# Antibody substitutions against a lineage-specific thermal regulator protein

The target was the lineage-specific thermal regulator protein from Planctomycetota, or possibly one domain of it.

Target sequence: MSGFDADLWRGSLEMMVLSALADGPKYGYLIQARLKESSGEKLSLQAGTLYPILHRLEASKLVKARWDEGTGRRRKWYELTAAGRKQLTHQVREWHSFVECIRGVLGSAFEPGMNPA

Starting antibody Fv, numbered sequentially along each chain: VH: EVQLQESGPSLVKPSQTLSLTCSVTGDSRNLYSWSWIRKFPGNKLEYMGYIHKTGKTNYHPSLKSRISITRDTSKNQYYLQLNSVTTEDTATYYCASLWQGVWGAGTTVTVSS VL: DIVLTQSPATLSVTPGDSVSLSCRASQSVNELLHWYQQKSHESPRLLIKYADILESGIPSRFSGSGSGTDFTLSINSVETEDFGMYFCQQLESTPYTFGGGTKLEIK

Modelled complex:
Amino acid sequence: MSGFDADLWRGSLEMMVLSALADGPKYGYLIQARLKESSGEKLSLQAGTLYPILHRLEASKLVKARWDEGTGRRRKWYELTAAGRKQLTHQVREWHSFVECIRGVLGSAFEPGMNPA
Amino acid sequence: EVQLQESGPSLVKPSQTLSLTCSVTGDSRNLYSWSWIRKFPGNKLEYMGYIHKTGKTNYHPSLKSRISITRDTSKNQYYLQLNSVTTEDTATYYCASLWQGVWGAGTTVTVSS
Amino acid sequence: DIVLTQSPATLSVTPGDSVSLSCRASQSVNELLHWYQQKSHESPRLLIKYADILESGIPSRFSGSGSGTDFTLSINSVETEDFGMYFCQQLESTPYTFGGGTKLEIK
């Protein structure tokens, strides 16, 4: 994971992978490309991190997968299930609540460029 | 269902600042960055820079000293400023979301005295 | 900068012919390569995204292949509306770059 401190990203990786699938099916490299694009090139999720997440999501039935041959190569395409979309919505709401909690605790220190009080 | 449209002057004098606007209409929820590209006489395309929805910018190194890309998110508009233009800046200017391959119609700018 | 070299510069064909257009990158762009068609006085039209994915609404006679440095756009049975300019574009690294183009023209 590059671009940010890994500890800041660790708790959000499942939500990010689910969100990358929100606009349609993708195979693994396209999930990586979507995350790179949507983060302004700050997030480069490596395959060694991505595929264990996809395996767990498939096992939990939050995504489903199918094999397809594009231009002669077999690639595993992933798609959100109805349960996956519900989980994404839930995790986004949880994240908003968490951010508001942290904003309250940090007070004026939450504003960029301000010294901690 | 998303449309990009460039607007601005068609004629600019040398040494002046070229200012263009990209107006985005329709469903832009899948667009994350907005780029300016120009096409010179002779069909050469040049990426000029982008602005990301986070506010991050990237500029082509050859233009870095004279380019500025800004936005007004409330108007869903994106702006190009190119300072100190010369006749070599004569081109058709496009705004685009390059990751989605969505382009505006383009606007031709001539730099001439 | 990643240089994209397209060949040939011009292809003269008869409708019904099948053709292949080449785009070669000076270093790997993985699969982050788009193909566009641009006709005179029109904006570029996305044909193929990410090397080999056909854009919605594009006829199935178009296809893309390749990864890394060597990419091909294929048109099976060229139709009269297919004549125009074709160019590739990479998104692997900034500054993003474009190929010099291939002009597809009637023989």
């Amino acid at each position: 994971m590059s671009g940010f401190d890994a500890d800041l990203w660790r708790g959000s990786l499942e939500m990010m992978v689910l969100s990358a699938l929100a606009d349609g099916p993708k195979y693994g490299y396209l999930i990586q490309a979507r995350l790179k694009e949507s983060s302004g090139e700050k997030l480069s999720l490596q395959a060694g991190t991505l595929y264990p997440i996809l395996h767990r999501l498939e096992a939990s039935k939050l995504v489903k997968a199918r094999w397809d041959e594009g231009t002669g190569r077999r690639r595993k395409w992933y798609e959100l299930t109805a349960a996956g979309r519900k989980q994404l919505t839930h995790q986004v709401r949880e994240w908003h609540s968490f951010v508001e909690c942290i904003r309250g605790v940090l007070g004026s220190a939450f504003e960029p460029g301000m010294n901690p009080a | 269902e998303v449309q990009l449209q460039e607007s601005g002057p068609s004629l600019v004098k040398p040494s002046q600042t070229l200012s263009l606007t990209c107006s985005v209409t329709g469903d832009s929820r899948n667009l994350y960055s907005w780029s300016w590209i120009r096409k010179f006489p002779g069909n050469k395309l040049e990426y000029m820079g982008y602005i990301h929805k986070t506010g991050k910018t990237n500029y082509h190194p050859s233009l870095k000293s004279r380019i500025s890309i800004t936005r007004d998110t409330s108007k869903n508009q994106y702006y190009l400023q190119l300072n100190s233009v010369t006749t070599e800046d004569t081109a058709t200017y496009y705004c685009a979301s390059l990751w989605q391959g969505v382009w505006g119609a383009g606007t031709t700018v001539t730099v001439s005295s | 900068d990643i240089v994209l070299t397209q060949s040939p510069a011009t292809l003269s064909v008869t409708p019904g012919d099948s053709v292949s257009l080449s785009c070669r990158a000076s270093q790997s762009v993985n699969e982050l390569l788009h193909w566009y068609q641009q006709k005179s006085h029109e904006s570029p039209r996305l044909l193929i995204k990410y090397a080999d994915i056909l854009e919605s609404g594009i006829p199935s006679r178009f296809s893309g292949s390749g990864s890394g440095t060597d990419f091909t756009l294929s048109i099976n049975s060229v139709e009269t509306e297919d004549f125009g300019m074709y160019f590739c574009q990479q998104l692997e690294s900034t500054p993003y770059t474009f190929g010099g183009g291939t002009k597809l023209e009637i023989k």

All structures and changes in binding described here came from computation, not experiment.

## The heavy-chain rim

The first mutant carried heavy-chain Lys56Asn, and its predicted effect was neutral. In CDR-H2, the lysine had donated a hydrogen bond to the backbone of target Gly40, whereas the shorter asparagine only grazed target Lys42. That bond was apparently dispensable, and the starting design remained the incumbent, the best so far.

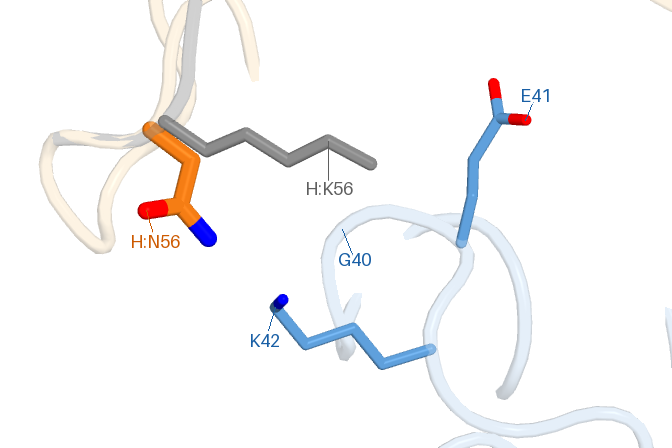
Heavy-chain Lys56Asn is shown with target Gly40, Glu41 and Lys42, the old side chain in gray, the new in orange and the target residues in blue. These views use one predicted model apiece and draw its polar contacts as dashes; only those that persist from model to model count as bonds in the text.

Heavy-chain Tyr32Asn, in CDR-H1, left the modelled interface about as good as before and was not kept. The tyrosine had rested against target Arg34, Glu37 and Ser38. Asparagine gave up Arg34 but added a hydrogen bond to Glu37. Elsewhere, heavy-chain Lys56 gained a salt bridge to target Glu41, while the light chain lost hydrogen bonds to target Lys36 and Glu41, so gains and losses may have cancelled.

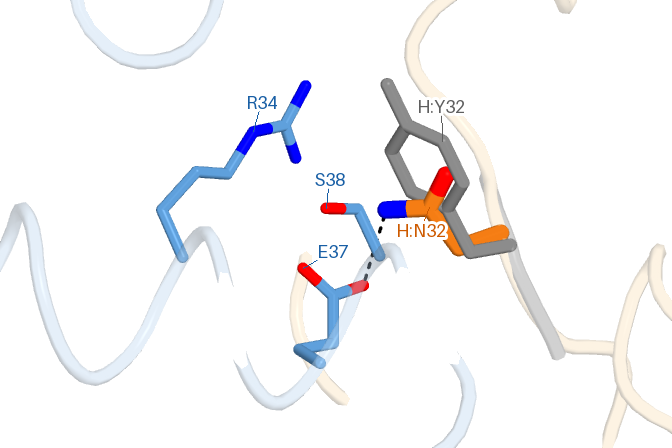
Heavy-chain Tyr32Asn is shown with target Arg34, Glu37 and Ser38.

## CDR-L1 beside target Tyr29

Light-chain Glu31Lys was predicted to improve binding, and this mutant became the incumbent. The glutamate had lain against target Tyr29 and formed a salt bridge with target Arg73. Lysine stayed against Tyr29 and gained a backbone hydrogen bond to it, but lost the salt bridge and brought a positive charge near target Arg75. Charge pairing would have suggested the opposite result. A better fit of the loop around Tyr29 may have mattered more, though the contacts did not fully explain the gain.

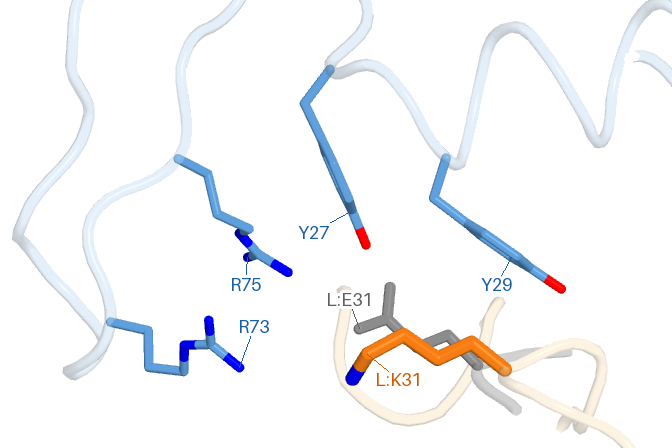
Light-chain Glu31Lys is shown with target Tyr27, Tyr29, Arg73 and Arg75.

## Around target Glu37 and Glu41

Heavy-chain Tyr32Leu and Thr54Asn, combined with light-chain Thr94Ser, made no appreciable predicted difference and were dropped. Leucine covered the same target residues as the tyrosine, and heavy-chain position 54 stayed clear of the target. In CDR-L3, the serine formed hydrogen bonds with target Glu41, which the threonine had only brushed. Heavy-chain Tyr50 also bonded to Glu41, but heavy-chain His52 and Lys56 let go of the target Gly40 backbone, perhaps offsetting these additions.

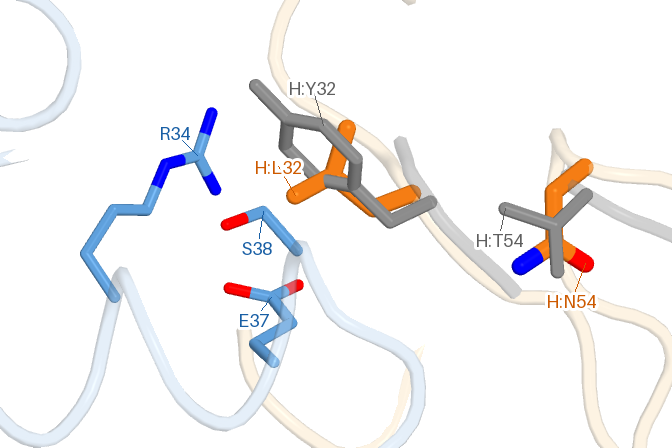
Heavy-chain Tyr32Leu and Thr54Asn are shown with target Arg34, Glu37 and Ser38.

With heavy-chain Trp99Tyr, the modelled interface deteriorated, so the tryptophan stayed. This CDR-H3 residue had spread across Ala33, Lys36 and Glu37 on a target helix. Of these, tyrosine retained only Glu37, while forming a hydrogen bond with target Glu41. The broad indole ring probably buried helix surface that a smaller ring could not, and a new polar bond did not compensate.

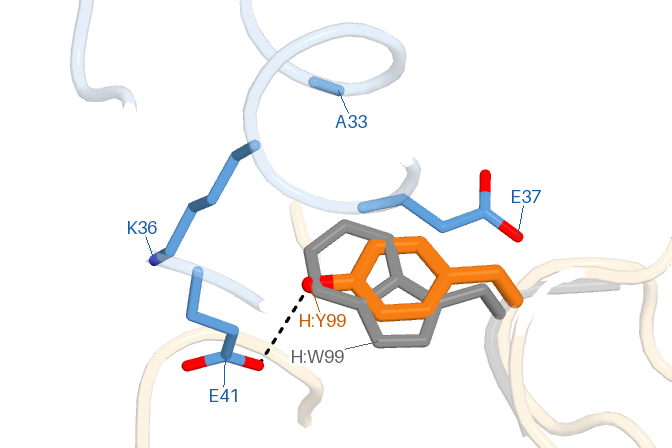
Heavy-chain Trp99Tyr is shown with target Ala33, Lys36, Glu37 and Glu41.

The next mutant combined heavy-chain Tyr50Ser and Trp99Tyr with light-chain Tyr96Asn. Its predicted effect was strongly negative, and it was discarded. Tyr99 behaved as it had alone. Heavy-chain Tyr50 had lightly touched target Gly40 and Glu41, and light-chain Tyr96 had hydrogen-bonded to Glu41, but neither smaller replacement reached the target. CDR-L1 also lost part of its hold on target Tyr29. Shrinking neighbouring aromatic residues together likely left this region poorly filled, although the two added substitutions could not be judged separately.

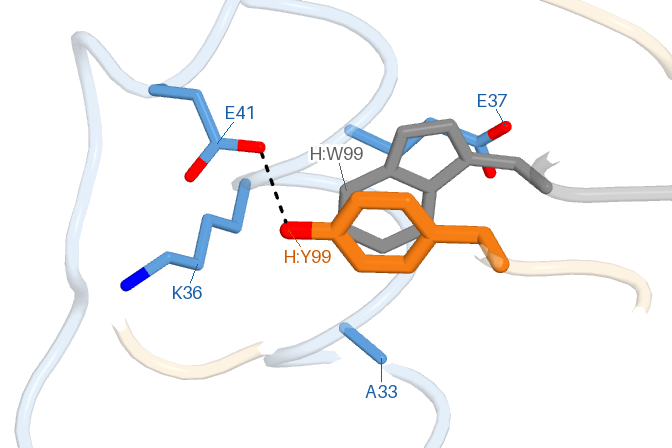
Heavy-chain Trp99Tyr, one of this mutant's substitutions, is shown with target Ala33, Lys36, Glu37 and Glu41.

Heavy-chain Thr54Ser was predicted to leave binding essentially unchanged, and the incumbent stood. Neither side chain made lasting contact with the target, so removing a methyl group from this CDR-H2 position presumably had little to disturb.

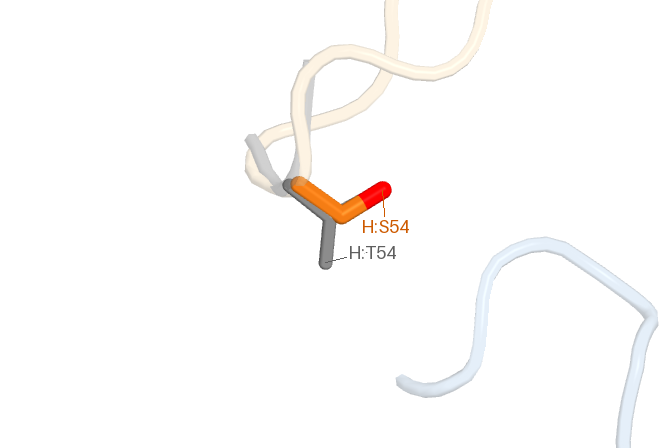
Heavy-chain Thr54Ser is shown with no target residue near enough to draw.

For heavy-chain Gln100Lys, the predicted effect was positive, making this mutant the new incumbent. The CDR-H3 glutamine had hydrogen-bonded to target Glu37, and lysine turned that contact into a salt bridge. A long, flexible side chain ending in a positive charge suits a carboxylate partner, and the added attraction was the likely source of the gain.

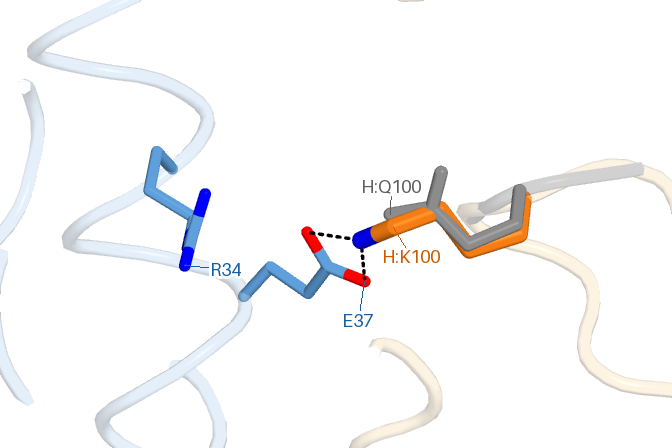
Heavy-chain Gln100Lys is shown with target Arg34 and Glu37.

Heavy-chain Ser33Tyr and Lys56Ser were then combined with light-chain Asn30Glu. The modelled interface improved, and all three passed into the incumbent. Where the CDR-H1 serine had not engaged the target, tyrosine lay against target Glu37, Gly40 and Glu41 and hydrogen-bonded to Glu41. Ser56 gave up the lysine's bond to Gly40. The light-chain glutamate kept the asparagine's contact with target Tyr29 and added a hydrogen bond to it. Elsewhere, heavy-chain Asn30 bonded to target Arg34, and light-chain Glu92 released target Lys36. Filling space with the tyrosine was a plausible benefit, but the credit belonged to the set.

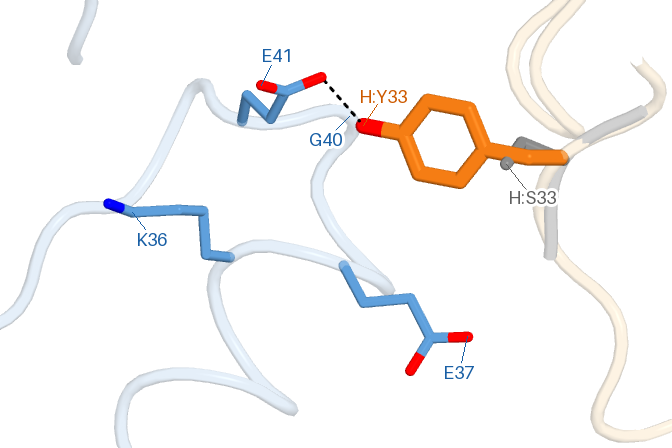
Heavy-chain Ser33Tyr is shown with target Lys36, Glu37, Gly40 and Glu41.

## The target's Gly40 loop and neighbouring helices

Heavy-chain His52Tyr and Trp99Tyr, together with light-chain Glu30Leu, were predicted to impair binding severely and were rejected. His52 had hydrogen-bonded to the backbone of target Glu37 and Gly40. Tyrosine kept the Gly40 bond but switched from Glu37 to Ser38. Tyr99 formed hydrogen bonds with target Lys36 and Glu41, yet no longer lay against Lys36 as the tryptophan had. Leu30 lost the glutamate's contact with target Tyr29, and light-chain Lys31 lost its backbone bond there too. Since Trp99Tyr had been unfavorable alone, it probably contributed, but the shares of the others were unresolved.

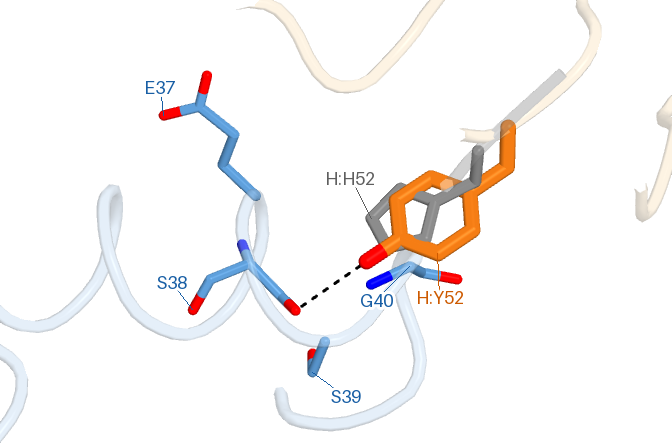
Heavy-chain His52Tyr is shown with target Glu37, Ser38, Ser39 and Gly40.

Heavy-chain His52Asp alone caused the modelled interface to deteriorate sharply, and histidine was retained. Aspartate lost the backbone bonds to target Glu37 and Gly40 along with the close fit against Gly40. Heavy-chain Tyr33 also shifted from target Glu41 toward the Glu37 backbone. A carboxylate cannot donate hydrogen bonds to backbone carbonyls, and its charge was probably unwelcome near the target's glutamates.

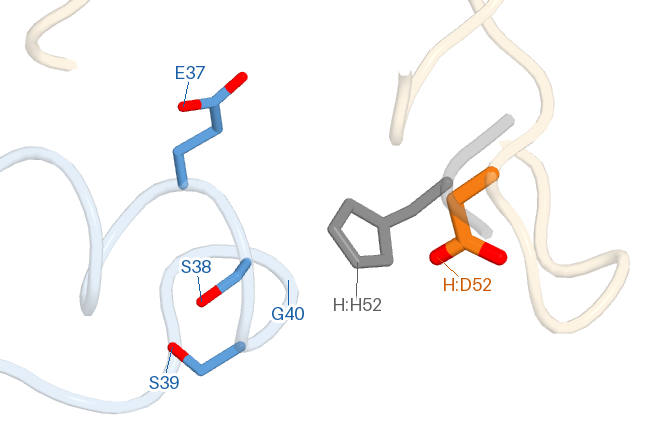
Heavy-chain His52Asp is shown with target Glu37, Ser38, Ser39 and Gly40.

Another mutant joined heavy-chain Trp99Tyr with light-chain Val29Ser and Leu32Phe. The predicted effect was negative, leaving the incumbent in place. Tyr99 again bonded to target Lys36 and Glu41 but covered less than the tryptophan. Ser29 lost the valine's faint contact with target Tyr29. Phe32 turned to target Gln32, Ala33 and Lys36, leaving Tyr29, against which the leucine had rested. Light-chain Glu30 also lost its bond to Tyr29, and new CDR-L2 contacts with that residue evidently did not make up for the combined changes.

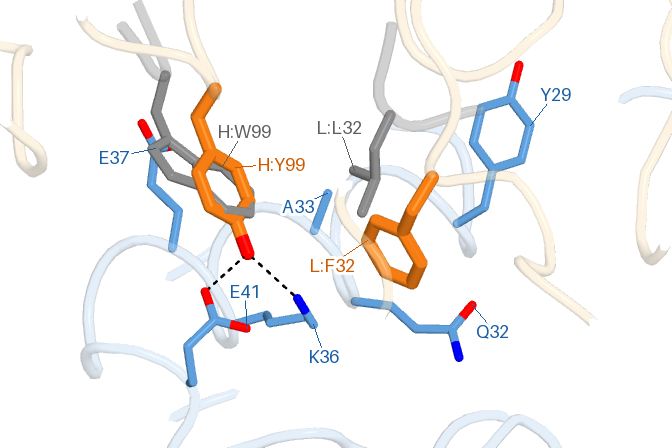
Heavy-chain Trp99Tyr and light-chain Leu32Phe are shown with target Tyr29, Gln32, Ala33, Lys36, Glu37 and Glu41.

Heavy-chain Tyr33Arg was predicted to impair binding and was not adopted. Arginine formed a salt bridge with target Glu41 and hydrogen bonds to the backbone of target Lys36 and Glu37. However, it lacked the tyrosine's contact with target Gly40, while heavy-chain Trp99 moved off Glu41 and heavy-chain Asn30 lost its bond to target Arg34. The ring's shape may have been worth more here than a complementary charge, which is costly to strip of water.

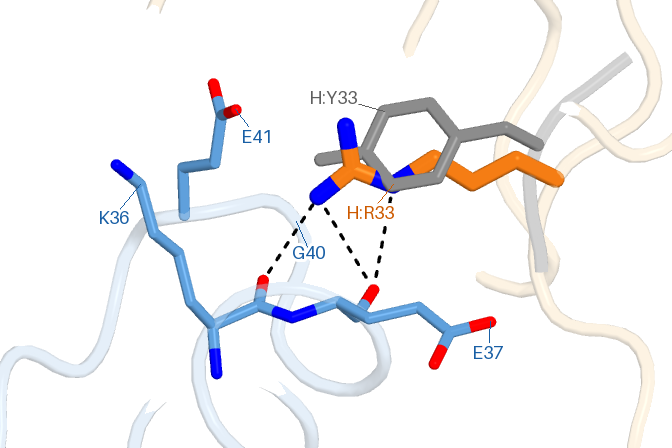
Heavy-chain Tyr33Arg is shown with target Lys36, Glu37, Gly40 and Glu41.

## The flanking loops

Light-chain Tyr50Phe had a neutral predicted effect and was not carried forward. Both rings sat against target Leu30 and Ala33. This CDR-L2 position seemed to supply a nonpolar surface, with little role for the hydroxyl.

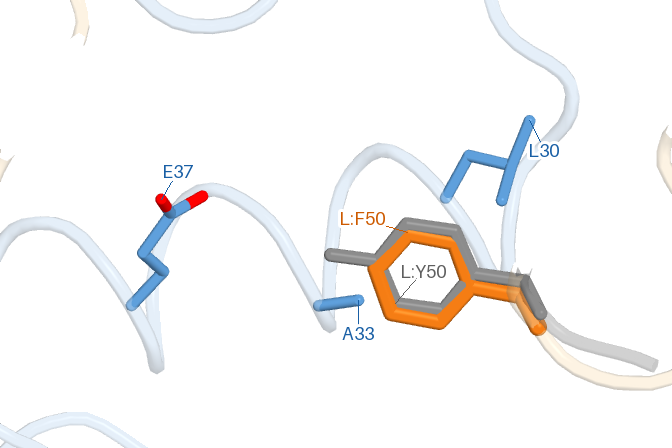
Light-chain Tyr50Phe is shown with target Leu30, Ala33 and Glu37.

After heavy-chain Asn30Tyr, the modelled interface neither improved nor deteriorated appreciably, so asparagine stayed. This CDR-H1 substitution exchanged a hydrogen bond to target Arg34 for ring contact with target Asp23, while heavy-chain Tyr32 settled against Arg34. The two arrangements appeared to be of similar value.

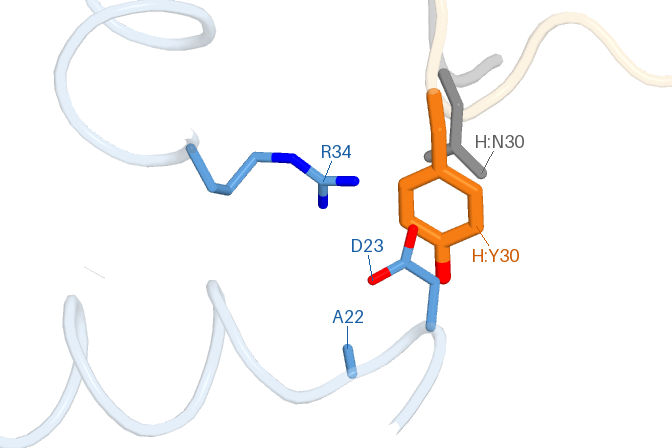
Heavy-chain Asn30Tyr is shown with target Ala22, Asp23 and Arg34.

Light-chain Glu92Asn was predicted to have little effect on binding and was set aside. Both versions of this CDR-L3 residue only skimmed target Glu41, probably too loosely for removal of the negative charge to matter.

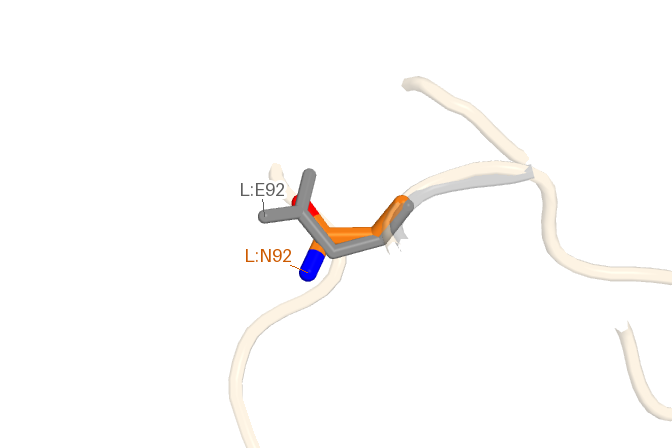
Light-chain Glu92Asn is shown with no target residue near enough to draw.

With light-chain Leu32Phe on its own, the predicted effect was negative, and leucine was kept. As in the earlier combination, phenylalanine left target Tyr29 for Ala33 and Lys36, and light-chain Glu30 lost its hydrogen bond to Tyr29. Light-chain Asp52 bonded to Tyr29 instead, while heavy-chain Asn30 released target Arg34. The larger, rigid ring seemed to unsettle a fit that leucine allowed.

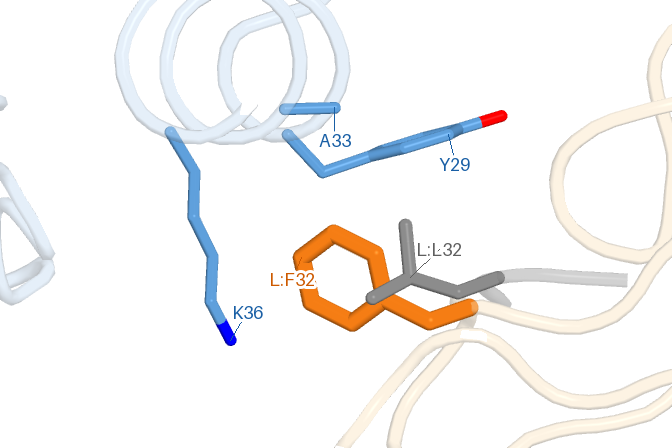
Light-chain Leu32Phe is shown with target Tyr29, Ala33 and Lys36.

## The whole interface

The best design carried heavy-chain Ser33Tyr, Lys56Ser and Gln100Lys with light-chain Asn30Glu and Glu31Lys. It was predicted to bind far better than the starting antibody, and its interface was modelled with confidence.

Final sequence: VH: EVQLQESGPSLVKPSQTLSLTCSVTGDSRNLYYWSWIRKFPGNKLEYMGYIHKTGSTNYHPSLKSRISITRDTSKNQYYLQLNSVTTEDTATYYCASLWKGVWGAGTTVTVSS VL: DIVLTQSPATLSVTPGDSVSLSCRASQSVEKLLHWYQQKSHESPRLLIKYADILESGIPSRFSGSGSGTDFTLSINSVETEDFGMYFCQQLESTPYTFGGGTKLEIK

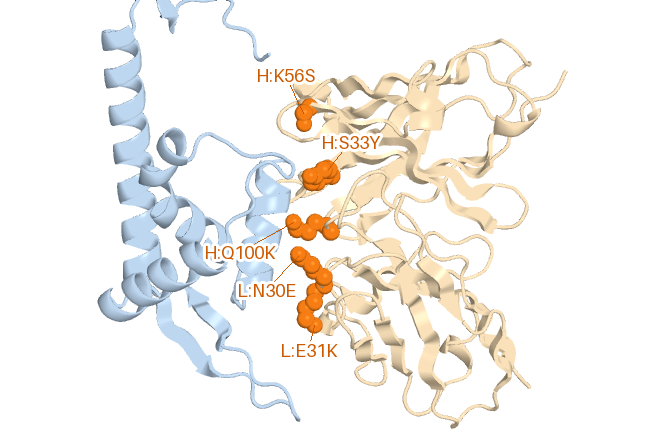
The final complex is shown with the target in pale blue, the antibody in pale orange and the side chains that differ from the start as orange spheres.

The predictions favored a close fit around the target's stretch from Lys36 to Glu41. On the heavy chain, that meant a broad tryptophan at position 99, a tyrosine at 33 against Gly40 and Glu41, a histidine at 52 bonding to the target backbone, and a lysine at 100 paired with Glu37. Light-chain Tyr96 completed the surroundings of Glu41.

At target Tyr29, the favored light-chain arrangement was Glu30, Lys31 and Leu32, combining hydrogen bonds with snug side-chain contact. Nearby, either aromatic ring tried at light-chain position 50 served to cover target Leu30 and Ala33, and light-chain Asp52 paired with target Arg75. Heavy-chain positions 30, 32, 54 and 56 and light-chain position 92 tolerated the replacements tried.

The models argued against aspartate at heavy-chain position 52, a smaller ring at 99, arginine at 33 and phenylalanine at light-chain position 32. They favored added hydrogen bonds and salt bridges mainly where the existing fit was preserved.